User: The target is a ParB/Sulfiredoxin domain-containing protein.

Target sequence: MEEEDNSLLDLRPVLIHIDCLKEHEECDPDYLEELLEKIVKDGELKRPIIVDSRTMIILDGHHRFLCIKKLGKRYIPAYLIDYSRPEIEVCSWNNTETITKEMVIEAALTGKKFPPKSTKHMVKIGGELYHITYIEKEHPYPLHAIP

Starting binder: SNDLTPAEMRAALAALAERLGRRGRTEQEVQQLMERILAGLQENASSPEVFQRQRAILEEAFARMIEAARRREQQQ

In silico complex, binder last:
């Protein structure tokens, strides 16, 4: 099986309508409040979220998604990736349970979301495994540039 | 609204079908997954009418997944 070298390192964001996105994980309300304050203070969203191109499931960035929604925005900047790619993996933050991609899809489908900090999405690049934020490049969007 | 549209359901189910096929899930595993998803949809749907629509879409997709699993097992 051949791996693609640099395609995941060269993502460009697009604006996605918030109503198209599907959550699979609950938020932590304390962190959500803290992040909202930071985004408002910064006046910008620094990192686009990660979304599966086929299902619109949020793979990383649930709190950023909710912050943008609370600010009354209709769109959010997102990197679209194909979740079926073998370089993308998922595991549990707490190591006490096995989490699979089909469980993530099931959660989004049923609305029975994982508790906060349950799913950890990873990307394999050059034989090394990184948290998916490794490919979540900064691409700041001033809040006034988000419709 | 927390009700998925038919198109959104079909996209998620297509991704699920591809995943289950790639992993070679057995008929029993696929049936158990269908029952779990059905229960979750019933619990979350905003009305009985929404649930019946969701159920129909789910059953259509899973009928194909169950058939595919049976074929894989017969070829082993």
């Amino acid at each position: 099986m051949e791996e693609e070298d640099n395609s995941l390192l060269d993502l460009r964001p697009v604006l996605i309508h918030i109503d198209c996105l599907k959550e699979h994980e609950e938020c932590d309300p304390d962190y959500l409040e803290e992040l909202l304050e930071k985004i408002v203070k910064d006046g910008e969203l620094k990192r686009p979220i990660i979304v599966d191109s086929r299902t619109m499931i949020i793979l990383d960035g649930h709190h950023r998604f909710l912050c943008i929604k609370k600010l009354g925005k209709r769109y959010i900047p997102a990197y679209l990736i194909d979740y079926s790619r073998p370089e993308i993996e998922v595991c549990s933050w707490n190591n006490t349970e096995t989490i699979t991609k089909e469980m993530v899809i099931e959660a989004a489908l049923t609305g029975k979301k994982f508790p906060p900090k349950s799913t950890k999405h990873m990307v394999k690049i050059g034989g090394e495994l990184y948290h998916i934020t490794y490919i979540e490049k900064e691409h700041p969007y001033p809040l006034h540039a988000i419709p | 609204s927390n009700d998925l549209t038919p198109a959104e359901m079909r996209a998620a189910l297509a991704a699920l079908a591809e995943r289950l096929g790639r992993r070679g899930r057995t008929e029993q595993e696929v049936q158990q997954l269908m029952e779990r998803i059905l229960a979750g949809l019933q619990e979350n749907a905003s009305s009985p009418e929404v649930f019946q629509r969701q159920r129909a879409i789910l059953e259509e997709a899973f009928a194909r997944m169950i058939e595919a699993a049976r074929r894989r097992e017969q070829q082993q």

Expert: All the structures and outcomes here are computed predictions, with no experimental test behind them.

User: What does R23S do to the binder?

Expert: Arg23, in helix 1, has no stable contact with the target. The variant scores level with the starting design, which remains the parent. Ser23 finds no partner either, which may explain the indifference, although a few contacts elsewhere drop away.

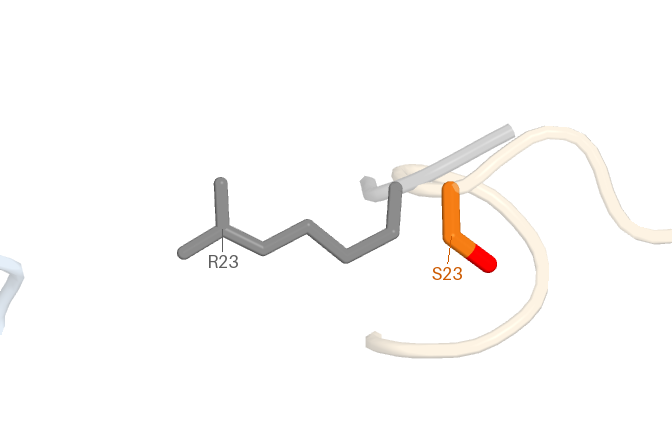
R23S, with the old side chain gray and the new one orange; target residues, blue in close-ups, are too distant to appear here. Each close-up shows one of several predicted models, with close polar atoms joined by dashes; the text goes by what most predictions agree on, which may be fewer bonds.

User: What about A11S/R36A?

Expert: Ala11 in helix 1 grazes the target's Arg54 and Thr55, while Arg36 in helix 2 lies against target Glu106 in a salt bridge. This pair scores far below the parent, and the binder cannot be placed reliably. Losing the bridge is a plausible cause, but the serine could also contribute.

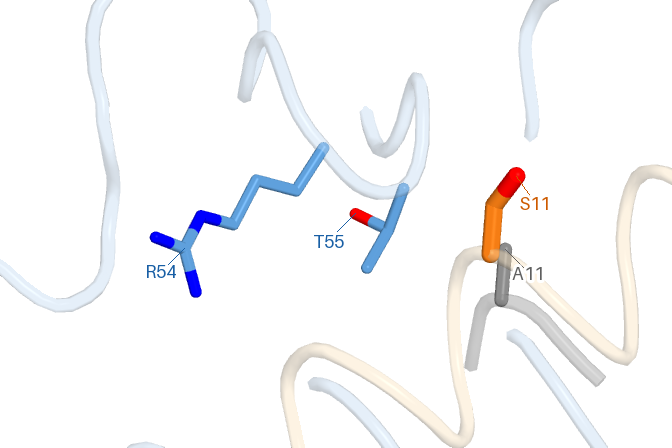
A11S beside target Arg54 and Thr55.

User: And R19K/R25Y?

Expert: Arg19 in helix 1 touches target Lys101 and Glu102, and both it and the binder's loop residue Arg25 form salt bridges with that glutamate. The variant scores below the parent. Lys19 and Tyr25 still touch Glu102, but neither bridges to it, and Lys19 remains near the positive Lys101. Binder Arg23 picks up a bridge to Glu102, apparently too little to compensate.

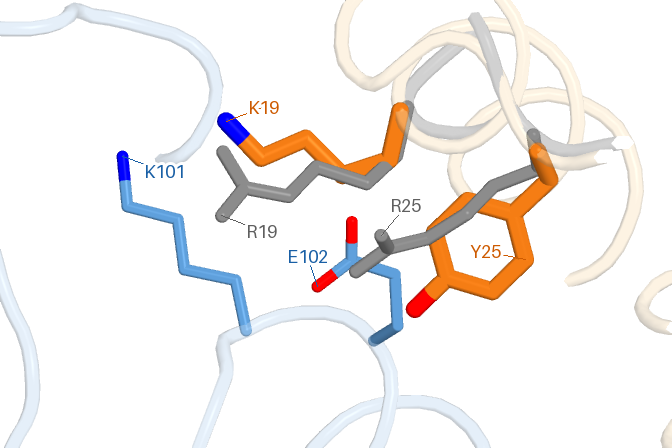
R19K/R25Y with target Lys101 and Glu102.

User: How does L4Q/N44D fare?

Expert: Leu4, in a binder loop, rests on target Leu109, and Asn44 in helix 2 hydrogen-bonds to the backbone of target Thr110. Together the changes score far below the parent, leaving no dependable binding arrangement. Glutamine is less hydrophobic than leucine, and aspartate's side chain cannot donate a hydrogen bond, so either might be responsible.

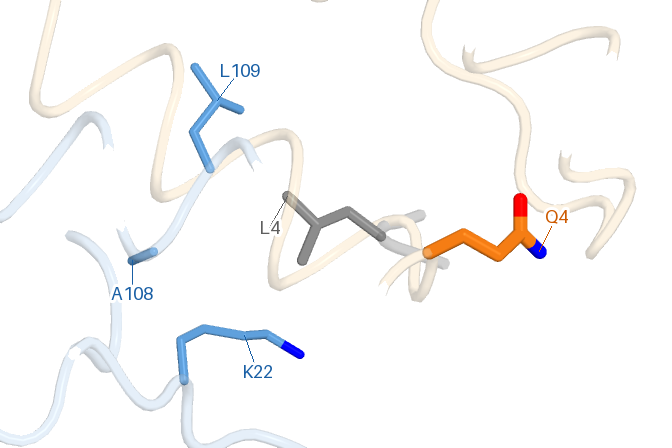
L4Q overlaid on the parent's pose, near target Lys22, Ala108 and Leu109.

User: What happens with I37G?

Expert: Ile37 in helix 2 sits against target Glu106, Leu109 and Thr110. Glycine scores far below the parent, and the binder's position becomes uncertain. Removing the side chain probably leaves a gap, and glycine may also loosen the helix.

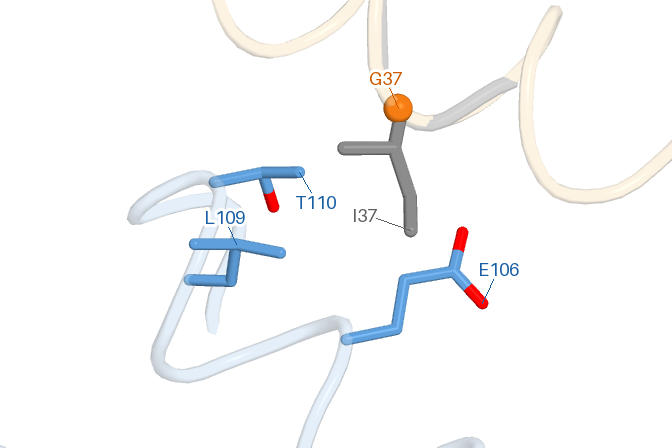
I37G on the parent's pose, with target Glu106, Leu109 and Thr110.

User: And I37W?

Expert: This replaces the same isoleucine, on the same target patch, with tryptophan. It too scores far below the parent. No convincing complex emerges, perhaps because the large, rigid ring does not fit.

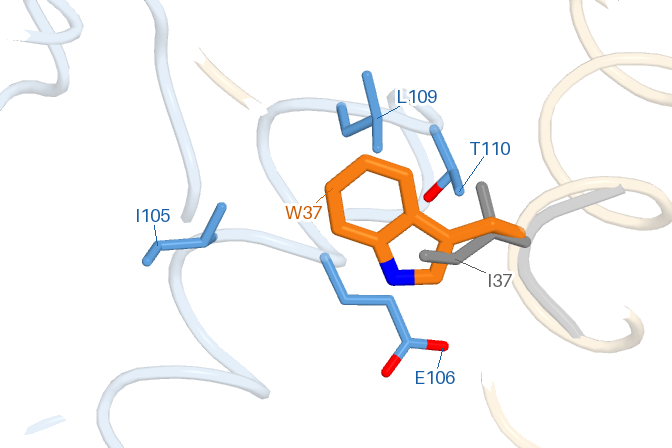
I37W on the parent's pose, with target Ile105, Glu106, Leu109 and Thr110.

User: What does R25F/I37Y do?

Expert: Aromatic rings replace both Arg25, which bridges to target Glu102, and Ile37, beside target Leu109 and Thr110. The result scores far below the parent, with no trustworthy placement. Crowding at position 37 would fit the tryptophan result, though the lost charge may matter too.

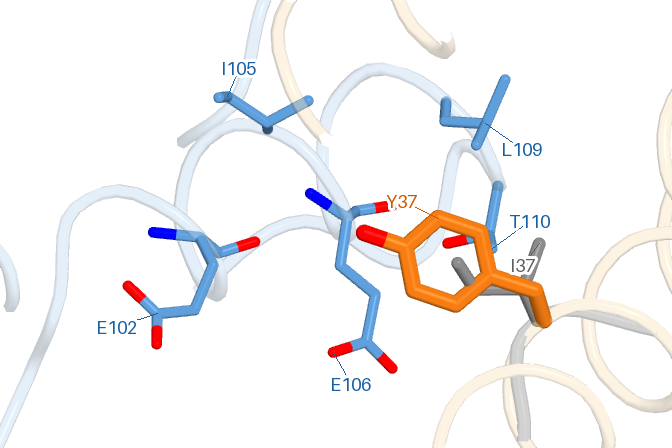
I37Y on the parent's pose, among target Glu102, Ile105, Glu106, Leu109 and Thr110.

User: How about L41F?

Expert: Leu41 in helix 2 only brushes target Leu109 and Thr110. Phenylalanine here scores far below the parent. The ring settles against both residues, but binder Met9 loses its contact with Leu109, suggesting that the added bulk disturbs the existing packing.

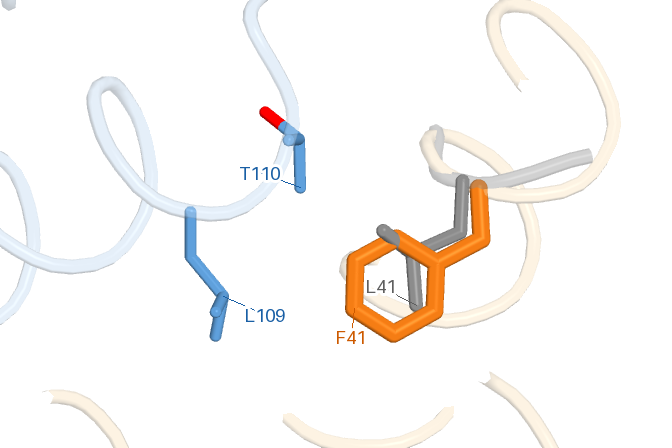
L41F next to target Leu109 and Thr110.

User: And L4I/A12L?

Expert: Leu4 contacts target Leu109, while Ala12 in helix 1 scarcely reaches target Thr55, Ile105 and Leu109. This variant scores above the parent and takes its place. Ile4 touches target Lys22 and Leu109, and Leu12 nestles among target Thr55, Ile57, Ile105, Ala108 and Leu109. Leucine probably fills a largely hydrophobic hollow, although this variant alone cannot separate the two changes.

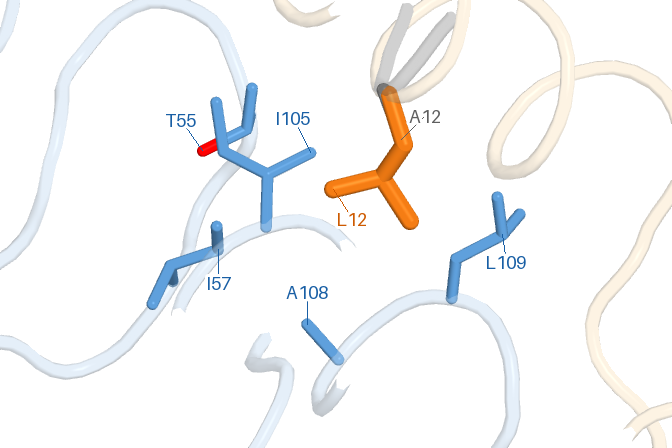
A12L among target Thr55, Ile57, Ile105, Ala108 and Leu109.

User: What happens with I4A?

Expert: Ile4 lies against target Lys22 and Leu109. Alanine scores about even with the parent, so isoleucine stays. Ala4 hardly reaches either residue, while binder Leu41 gains contact with target Thr110 and binder Leu33 leaves target Glu106. Since isoleucine seems dispensable, A12L likely accounts for the preceding gain.

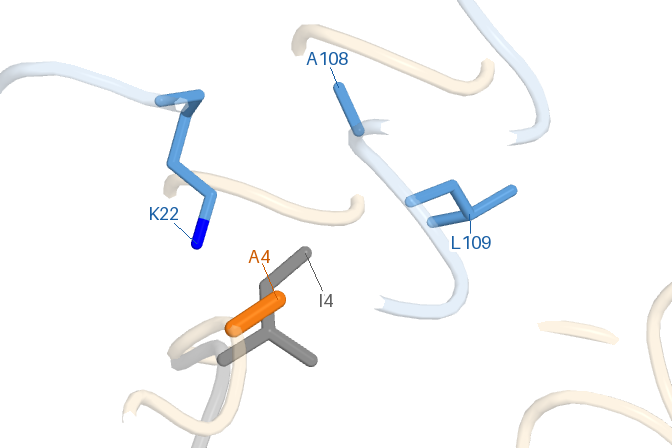
I4A near target Lys22, Ala108 and Leu109.

User: What about R19E?

Expert: Arg19 bridges to target Glu102 but also presses against target Lys101, another positive residue. Reversing the charge scores above the parent, and this variant becomes the new parent. Glu19 touches Lys101 without a clear salt bridge, and binder Arg22 now sits near that lysine. Relief of repulsion at position 19 plausibly outweighs the lost bridge, whereas the earlier lysine kept the positive charge.

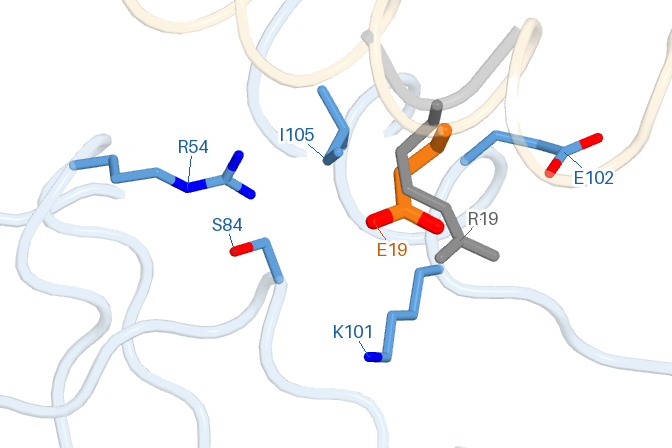
R19E with target Arg54, Ser84, Lys101, Glu102 and Ile105.

User: How does R22K fare?

Expert: Arg22 in helix 1 holds its positive charge near target Lys101. The variant scores on a par with the parent and is not kept. Lys22 hydrogen-bonds to the backbone of target Ser84, but the like charges remain close, which may be why little shifts.

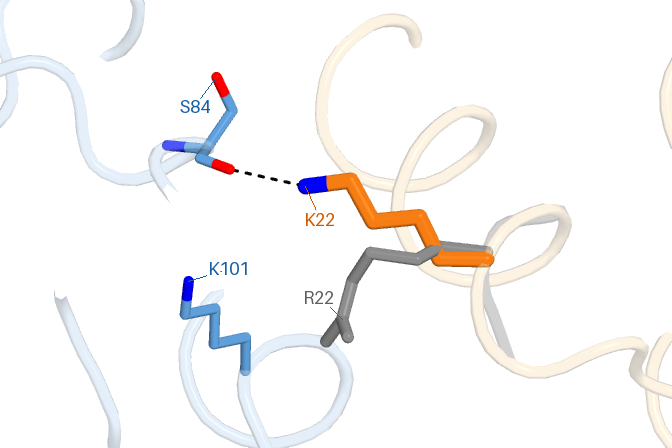
R22K beside target Ser84 and Lys101.

User: And L20S?

Expert: Leu20 in helix 1 makes only glancing contact with target Glu102. Serine scores much the same, leaving the parent in place. Ser20 is just as marginal, and although binder Leu33 loses touch with target Glu106, position 20 seems to contribute little.

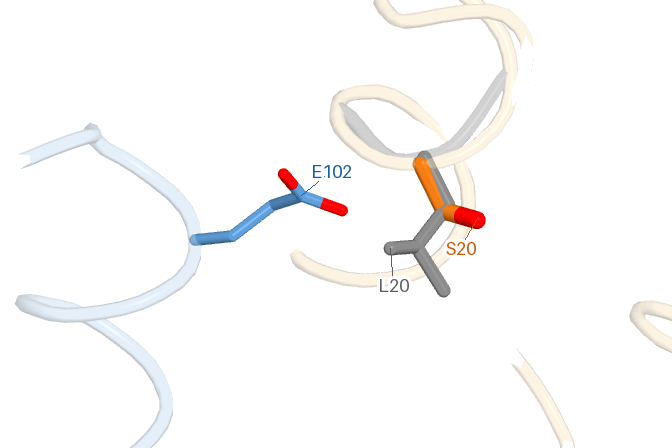
L20S near target Glu102.

User: What does R23Q do?

Expert: In the current parent, Arg23 touches target Thr100 and forms a salt bridge with target Glu102. Variant and parent score about alike, so arginine stays. Gln23 merely skims Glu102, binder Glu19 now touches that residue, and binder Arg22 is no longer close to target Lys101. The bridge may be redundant because binder Arg25 also pairs with Glu102.

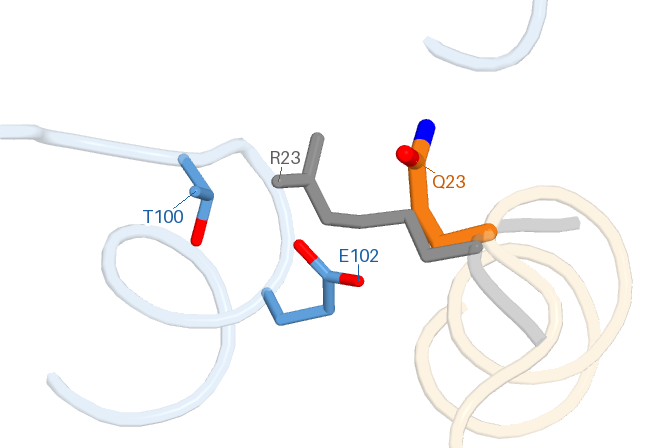
R23Q with target Thr100 and Glu102.

User: How about L33F?

Expert: Leu33 in helix 2 leans on target Glu106. The change scores level with the parent and is not carried forward. Phe33 contacts target Glu102 instead, and binder Arg23 also settles against it. This position appears to have room for a ring without benefiting from one.

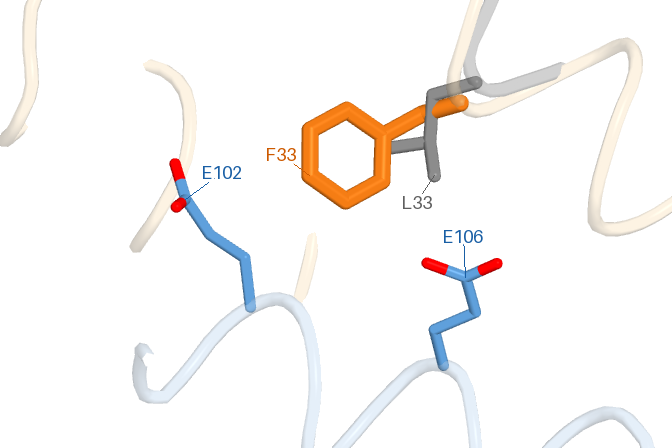
L33F beside target Glu102 and Glu106.

User: And R22Y/I37N?

Expert: Arg22 is near target Lys101, and Ile37 meets target Glu106, Leu109 and Thr110. The combination scores far below the parent, and its binding geometry is unresolved. Given the other results at position 37, I suspect the small, polar asparagine, but the tyrosine cannot be excluded.

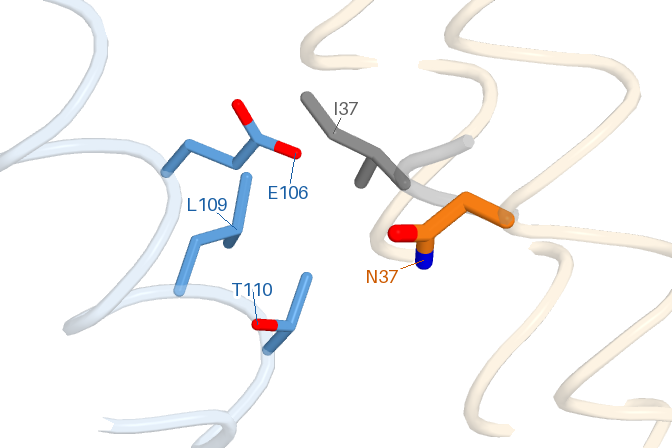
I37N on the parent's pose, with target Glu106, Leu109 and Thr110.

User: What happens with I37M?

Expert: Methionine replaces the isoleucine that contacts target Glu106, Leu109 and Thr110. It scores about equal to the parent, which is retained. Met37 preserves those contacts, while binder Leu41 takes over from Met9 against Leu109. A flexible hydrophobic chain of similar size can probably fill the space that glycine leaves empty and rings overcrowd.

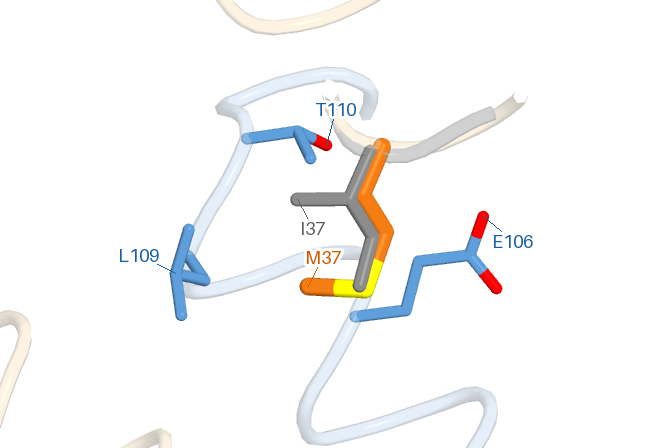
I37M against target Glu106, Leu109 and Thr110.

User: Which design is best overall?

Expert: The one carrying L4I/A12L/R19E, which scores far above the start and has a confidently predicted interface.

Its sequence: SNDITPAEMRALLAALAEELGRRGRTEQEVQQLMERILAGLQENASSPEVFQRQRAILEEAFARMIEAARRREQQQ

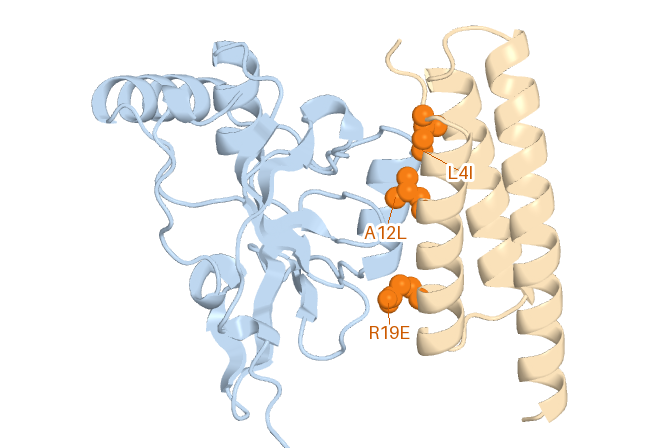
The whole final complex, with the target pale blue, the binder pale orange and the side chains that differ from the start as orange spheres.

User: What does this target want from a binder?

Expert: The predictions favor well-fitted aliphatic side chains around target Ile105 and Leu109. On the binder, that means leucine at 12, flanked by Met9, Leu13 and Leu16, and isoleucine or methionine at 37. Around this core they favor complementary charge, most clearly glutamate at 19 facing target Lys101. Binder Arg25 and Arg36, paired with target Glu102 and Glu106, look worth keeping, though neither is changed alone. Binder Glu8, Glu18 and Glu43 bridge to target Lys22, Arg54 and Lys112 respectively, but their importance is unexplored.

Binder positions 4, 20, 22, 23 and 33 tolerate the single changes tried. The predictions disfavor glycine or tryptophan at 37 and phenylalanine at 41. Less certainly, because the evidence comes from paired changes, they also argue against tyrosine or asparagine at 37 and against removing the positive charges at 25 and 36.